# Side-chain preferences of a nanobody designed against bacterial hemerythrin

The target, a bacterial hemerythrin, has the sequence: MLKVDWSDNYSVGIDEIDNQHKKLFDILNILIESKELRIHSKNITNTLTKMVEYANYHFQTEEKYMLKYKYPEYALHKKEHKEFIKKTGHLCMATMEGNEMVPIELLTFLESWLVNHILKTDMKLKPFFLDKNIKQF

The starting binder, a nanobody, has the sequence: QVQLVESGGGLVQPGGSLRLSCAASRSISSFLATGWYRQAPGKERESVASHIKYFGTYYADSVKGRFTISRDNAKNTVYLQMNSLKPEDTAVYYCTTVGRKGWERSWGQGTQVTVSS

Predicted starting complex, target first:
Amino acid sequence: MLKVDWSDNYSVGIDEIDNQHKKLFDILNILIESKELRIHSKNITNTLTKMVEYANYHFQTEEKYMLKYKYPEYALHKKEHKEFIKKTGHLCMATMEGNEMVPIELLTFLESWLVNHILKTDMKLKPFFLDKNIKQF
Amino acid sequence: QVQLVESGGGLVQPGGSLRLSCAASRSISSFLATGWYRQAPGKERESVASHIKYFGTYYADSVKGRFTISRDNAKNTVYLQMNSLKPEDTAVYYCTTVGRKGWERSWGQGTQVTVSS
Repeated sequence: MLKVDWSDNYSVGIDEIDNQHKKLFDILNILIESKELRIHSKNITNTLTKMVEYANYHFQTEEKYMLKYKYPEYALHKKEHKEFIKKTGHLCMATMEGNEMVPIELLTFLESWLVNHILKTDMKLKPFFLDKNIKQF
Repeated sequence: QVQLVESGGGLVQPGGSLRLSCAASRSISSFLATGWYRQAPGKERESVASHIKYFGTYYADSVKGRFTISRDNAKNTVYLQMNSLKPEDTAVYYCTTVGRKGWERSWGQGTQVTVSS
């Protein structure tokens, strides 16, 4: 898997959201660059815990402001957040039960989902908030 | 080092109910996951119900709709409400936790549940 480097083309035009996306990419890149994928590694499991906690925090930020400004696609956007939570929870549970290694399936899912969500679904926030002249929350 | 103590097991007739309790030696909000496993004679230990922080609760298909995991953070206690019990639910039930940073799993000593007419 290749690192996900931030590009200004990924900006949704809102500083708080852009900074959180950068942080998610940073955490994801640590996981991608790891050469040891054992569940017993404190570095890997701590990084996975950080990813989960930060993704949850990030989704709450997006949902709060989508509701505040009455974003018309809120329900569809929240559905993607729920699907991430559900799938990631199942993969994490399976990993905890397995006790040997973080599955490549979990890492592949996290990379693919986050990149697609940020570059497609979150990008739809840009024209909406630009139209309302909102650059920061 | 976490100590987990289960209680509430026993003998019950089919269709009956039991509530298992698990007292933890530290705050249950500090764990990434808390849950219940069971092991029947001659079988491998299996997950029954889990709560994973941020992700919610998960149940084995065999217990969905009959069992409910819950928590009381003030009492540092995890519960398993078991309704409509069946003979195949007979097992030793173990409370378990998973730590946030190392995903280290801890186990209780277990409590016997026997469902028999």

The site lies mainly on two helical stretches of the target, K42 to N56 and I85 to E97. Nonpolar side chains, including L48, V52, I85, C92, M93 and M96, lie among polar ones such as T45, T49, E53 and E97. Numbering is sequential along each chain and follows no antibody convention.

All structures and binding outcomes described here are computed predictions, not measurements. Each variant is compared with the parent sequence, the best design up to that point.

## 1. A33P + Y54H + V98S

With A33P + Y54H + V98S, predicted affinity is far lower. In the parent, Y54 of CDR2 rests against target V52, E53 and N56, while target M96 is contacted by V98 of CDR3 and grazed by A33 of CDR1. The variant cannot be placed reliably on the target, and the loss cannot be assigned to any one swap.

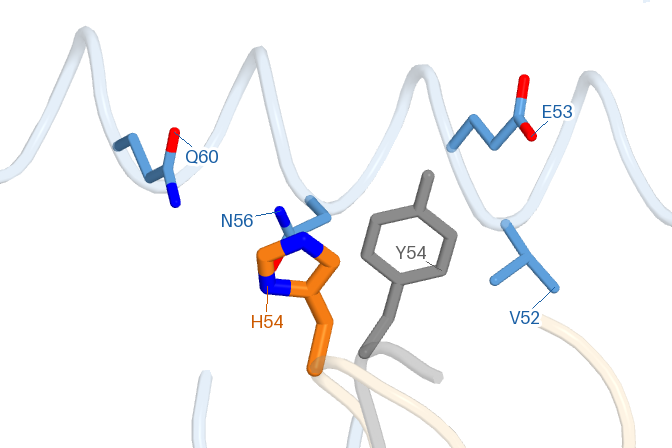
Y54H laid onto the parent's pose, with the old side chain gray, the new one orange, and target V52, E53, N56 and Q60 blue. The close-ups each come from a single predicted structure, whose polar contacts are dashed; only those that persist from model to model count as bonds in the text.

## 2. I52L

I52L is favored by the calculation and enters the parent sequence. Both isomers lie against target M93 from this CDR2 position, and binder Y58 loses its contact with target H90, so the contacts do not explain the gain. Leucine, which branches farther from the backbone, may fit more comfortably.

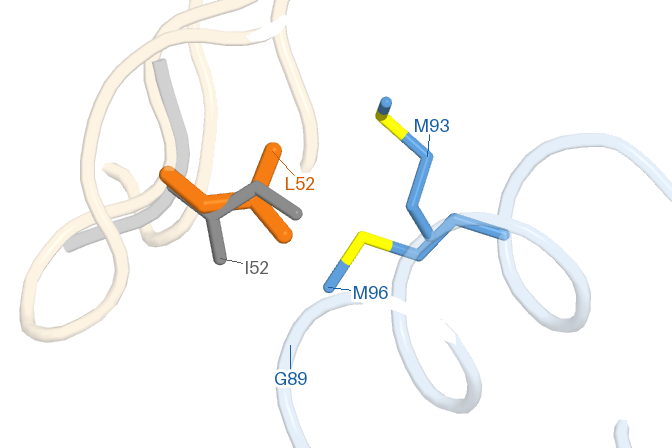
I52L beside target G89, M93 and M96.

## 3. R100L

R100L brings a predicted loss and is not kept. This CDR3 residue retains its backbone hydrogen bond to target T49, but gives up its packing there and its salt bridge with target E53. New contacts elsewhere, with target M96 and N46, apparently do not make up for what the long, charged side chain provides.

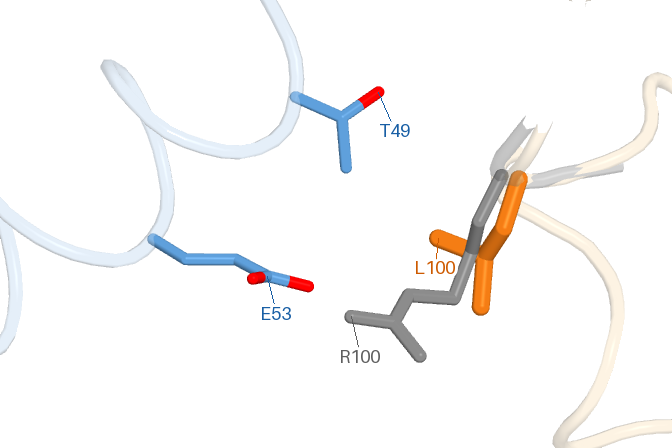
R100L with target T49 and E53.

## 4. Y54W + G102Y + E104G

Y54W + G102Y + E104G is predicted to destabilize the complex, so the parent stands. Binder W54 keeps target V52 but trades E53 and N56 for T49, T88 and C92. Binder Y102 meets target K42, and position 104 has no lasting contact either way. Among other shifts, binder L32, F55 and W103 lose target M96, V52 and L48, respectively. The bulky indole may displace its neighbors, although its effect is not isolated.

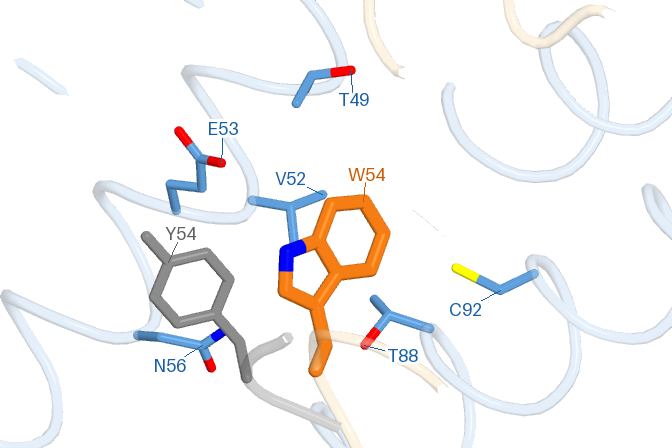
Y54W among target T49, V52, E53, N56, T88 and C92.

## 5. W103Y

W103Y is strongly disfavored by the calculation and is discarded. The parent's CDR3 tryptophan spans both helices, touching target T45, L48, C92, T95 and M96 and hydrogen bonding to T49. No dependable binding geometry emerges with tyrosine, whose smaller ring probably cannot fill the same space.

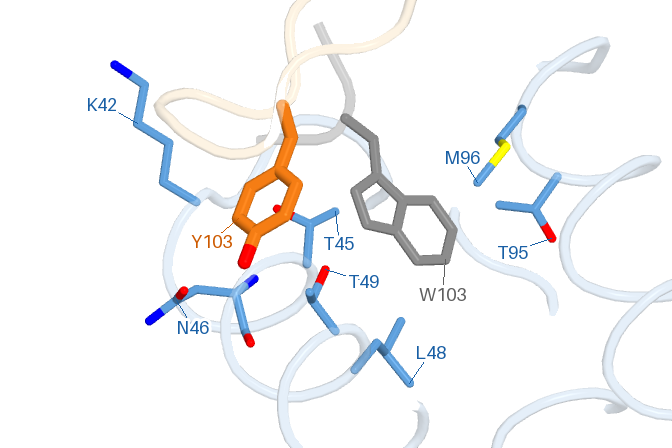
W103Y laid onto the parent's pose, with target residues including T45, L48, T49, T95 and M96.

## 6. K101I + G102N + E104K

Predicted affinity is essentially unchanged by K101I + G102N + E104K, and the parent is retained. Where binder K101 only brushes target N46, I101 lies against it and makes backbone hydrogen bonds to target T45 and N46. Binder position 102 stays peripheral, and 104 still has no steady partner. Added contacts, here and elsewhere in the variant, thus need not yield a predicted gain.

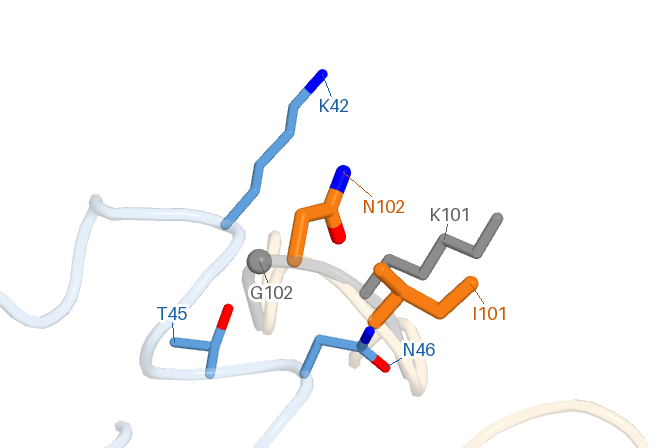
K101I + G102N near target K42, T45 and N46.

## 7. V98L

V98L lowers predicted affinity and is set aside. Leucine keeps target M96 and also reaches T95, but while some neighbors gain contacts, binder L32, Y54 and W103 lose target M96, V52 and L48, respectively. The extra volume seems to disturb the surrounding packing.

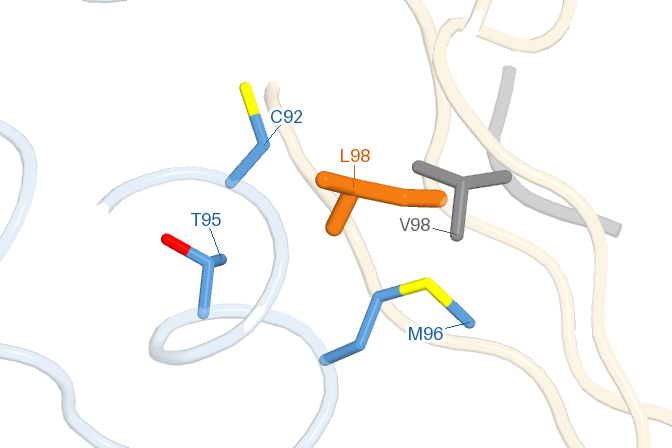
V98L beside target C92, T95 and M96.

## 8. R105H

A large predicted loss follows R105H, which is dropped. The CDR3 arginine only skims target M96 and E97, whereas histidine sits against M96 and hydrogen bonds to its backbone. These contacts do not account for the result, though the loss of positive charge near target E97 may contribute.

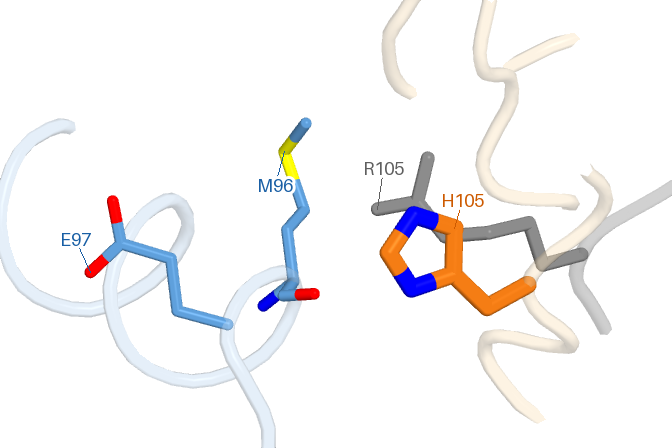
R105H with target M96 and E97.

## 9. Y54T

The calculation disfavors Y54T, and tyrosine stays. Threonine keeps the contact with target N56 but no longer reaches V52 or E53. A short side chain presumably cannot cover this part of the helix as the flat aromatic ring does.

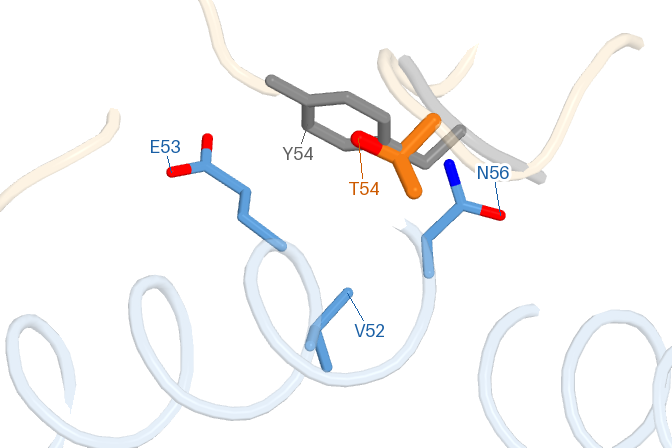
Y54T facing target V52, E53 and N56.

## 10. L52S

L52S is predicted to destabilize the complex severely and is not adopted. The parent's leucine leans on target M93, while the serine variant has no trustworthy modelled placement. Since isoleucine also supports this contact, the methionine appears to need a sizeable nonpolar partner.

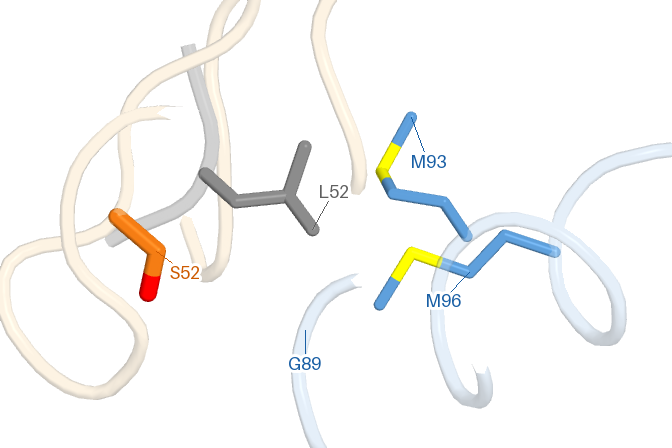
L52S near target G89, M93 and M96.

## 11. F55L

Predicted affinity is higher with F55L, which joins I52L in the parent sequence. This CDR2 leucine preserves the contacts with target V52, I85, T88 and G89 and adds C92, while binder Y58 regains target H90. A flexible aliphatic side chain may settle between the helices better than a rigid ring.

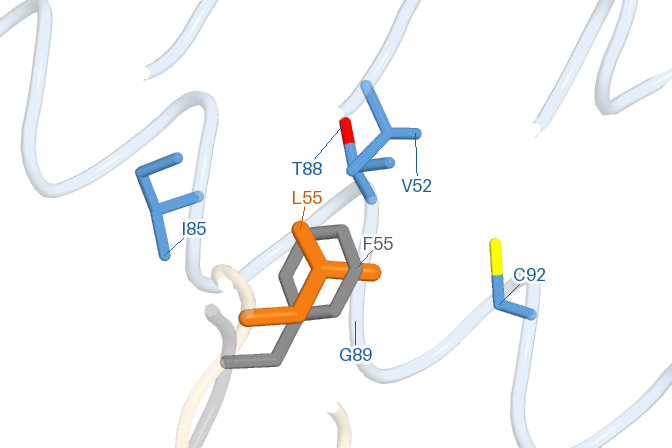
F55L among target V52, I85, T88, G89 and C92.

## 12. L32F + Y58F + V98A

L32F + Y58F + V98A yields a predicted gain, and all three swaps are carried forward. In CDR1, F32 keeps target M96 and extends to T49 and C92, while binder A98 largely withdraws from M96. Binder F58 covers target G89, H90 and M93 just as tyrosine does.

Elsewhere, binder A33 and L52 close in on target M96, binder Y54 shifts its packing from target N56 to T49, and binder R100 loses its hydrogen bond to T49 and its salt bridge with target E53. Shrinking position 98 may make room for the ring at 32, but no single swap can be credited.

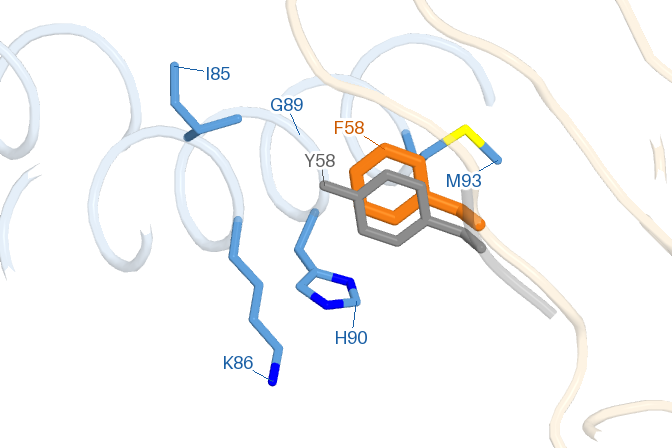
Y58F with target I85, K86, G89, H90 and M93.

## 13. Y54R + F58Q + K101Q

Y54R + F58Q + K101Q is heavily disfavored by the calculation, leaving the parent in place. Binder R54 forms a salt bridge with target E53 but loses T49. Binder Q58 keeps target G89 without H90 or M93, and binder Q101 gives up the lysine's packing against target K42 and N46. Binder R100 also loses the backbone hydrogen bonds it makes to target T45 and N46 in this parent. Together, these losses probably outweigh the new charge pair.

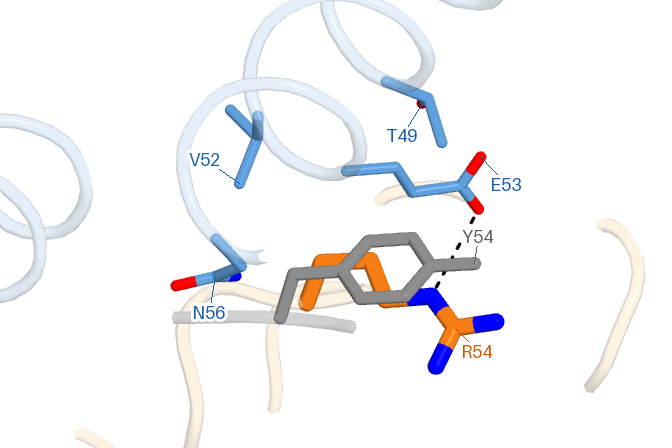
Y54R beside target T49, V52, E53 and N56.

## 14. L55V

L55V sharply lowers predicted affinity and is not retained. Valine still touches target I85 and G89 but loses V52, T88 and C92, and binder Y54 and R100 also shed contacts. Although nonpolar, valine is probably too short to bridge the helices.

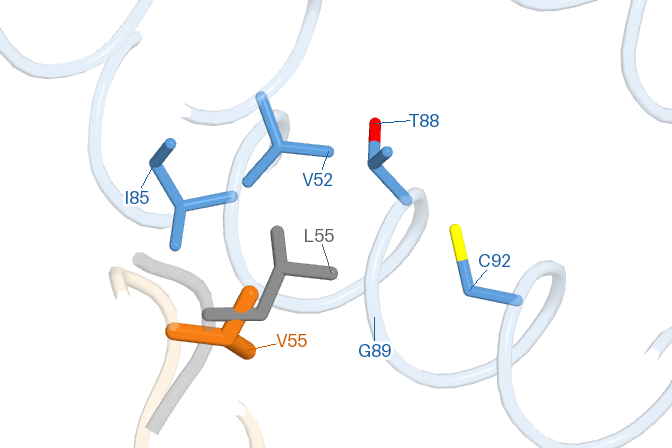
L55V with target V52, I85, T88, G89 and C92.

## 15. L55T

With L55T the predicted loss is large, and leucine remains. Threonine, like valine, reaches only target I85 and G89. Binder R100 regains its salt bridge with target E53 but loses its backbone bonds to T45 and N46. The similar outcomes of these two short, β-branched residues suggest that reach and shape matter more here than the hydroxyl.

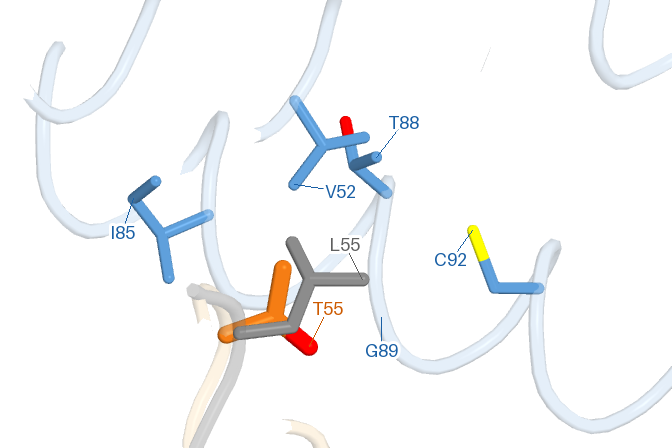
L55T with target V52, I85, T88, G89 and C92.

## 16. A33I

A33I is predicted to destabilize the complex and is left out. Isoleucine contacts target M96 as alanine does, but binder F32 loses target C92 and M96, and binder L52 also loses M96. Crowding around the methionine is a plausible cause, and a restored salt bridge from binder R100 to target E53 does not offset it.

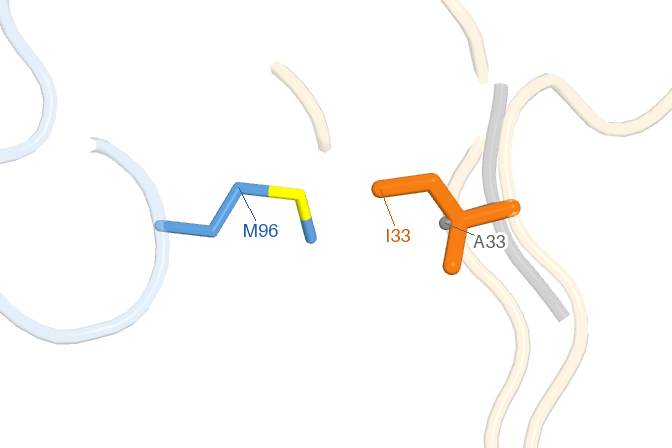
A33I against target M96.

## The resulting design and the target's preferences

The best design overall is variant 12, which carries L32F + I52L + F55L + Y58F + V98A. Its predicted affinity is far higher than that of the starting nanobody, and its interface is modelled with confidence.

Its sequence is: QVQLVESGGGLVQPGGSLRLSCAASRSISSFFATGWYRQAPGKERESVASHLKYLGTFYADSVKGRFTISRDNAKNTVYLQMNSLKPEDTAVYYCTTAGRKGWERSWGQGTQVTVSS

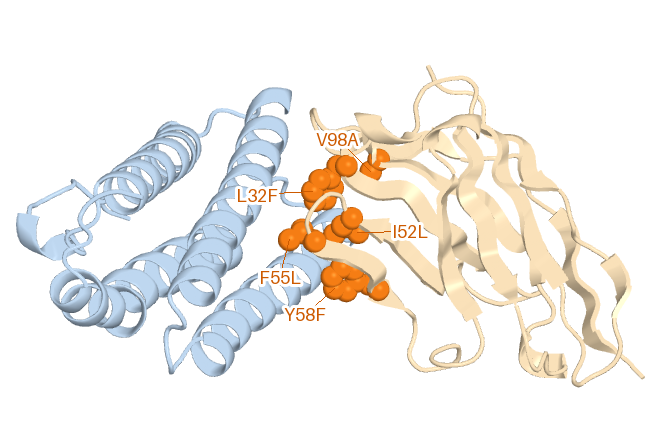
The final complex, with the target pale blue, the binder pale orange, and side chains that differ from the start as orange spheres.

The predictions favor a closely fitted nonpolar interface that spans both target helices. Binder position 103 calls for tryptophan, which reaches from target T45 and L48 to C92, T95 and M96. Leucine is the best residue tried at binder 55, between target V52 and the opposite helix, and at binder 52, over target G89, M93 and M96. Phenylalanines at binder 32 and 58 and alanine at 98 are favored as a set.

Around this core, the calculation prefers binder Y54 against target T49, V52 and E53, and arginine at binder 100 and 105, although the contacts leave the role of R105 unclear. Binder positions 101, 102 and 104 tolerate at least one combined replacement. The predictions argue against shortening binder residues 52, 54 and 55, reducing the ring at 103, or placing bulky side chains at 33 and 98, where they seem to crowd their neighbors around target M96.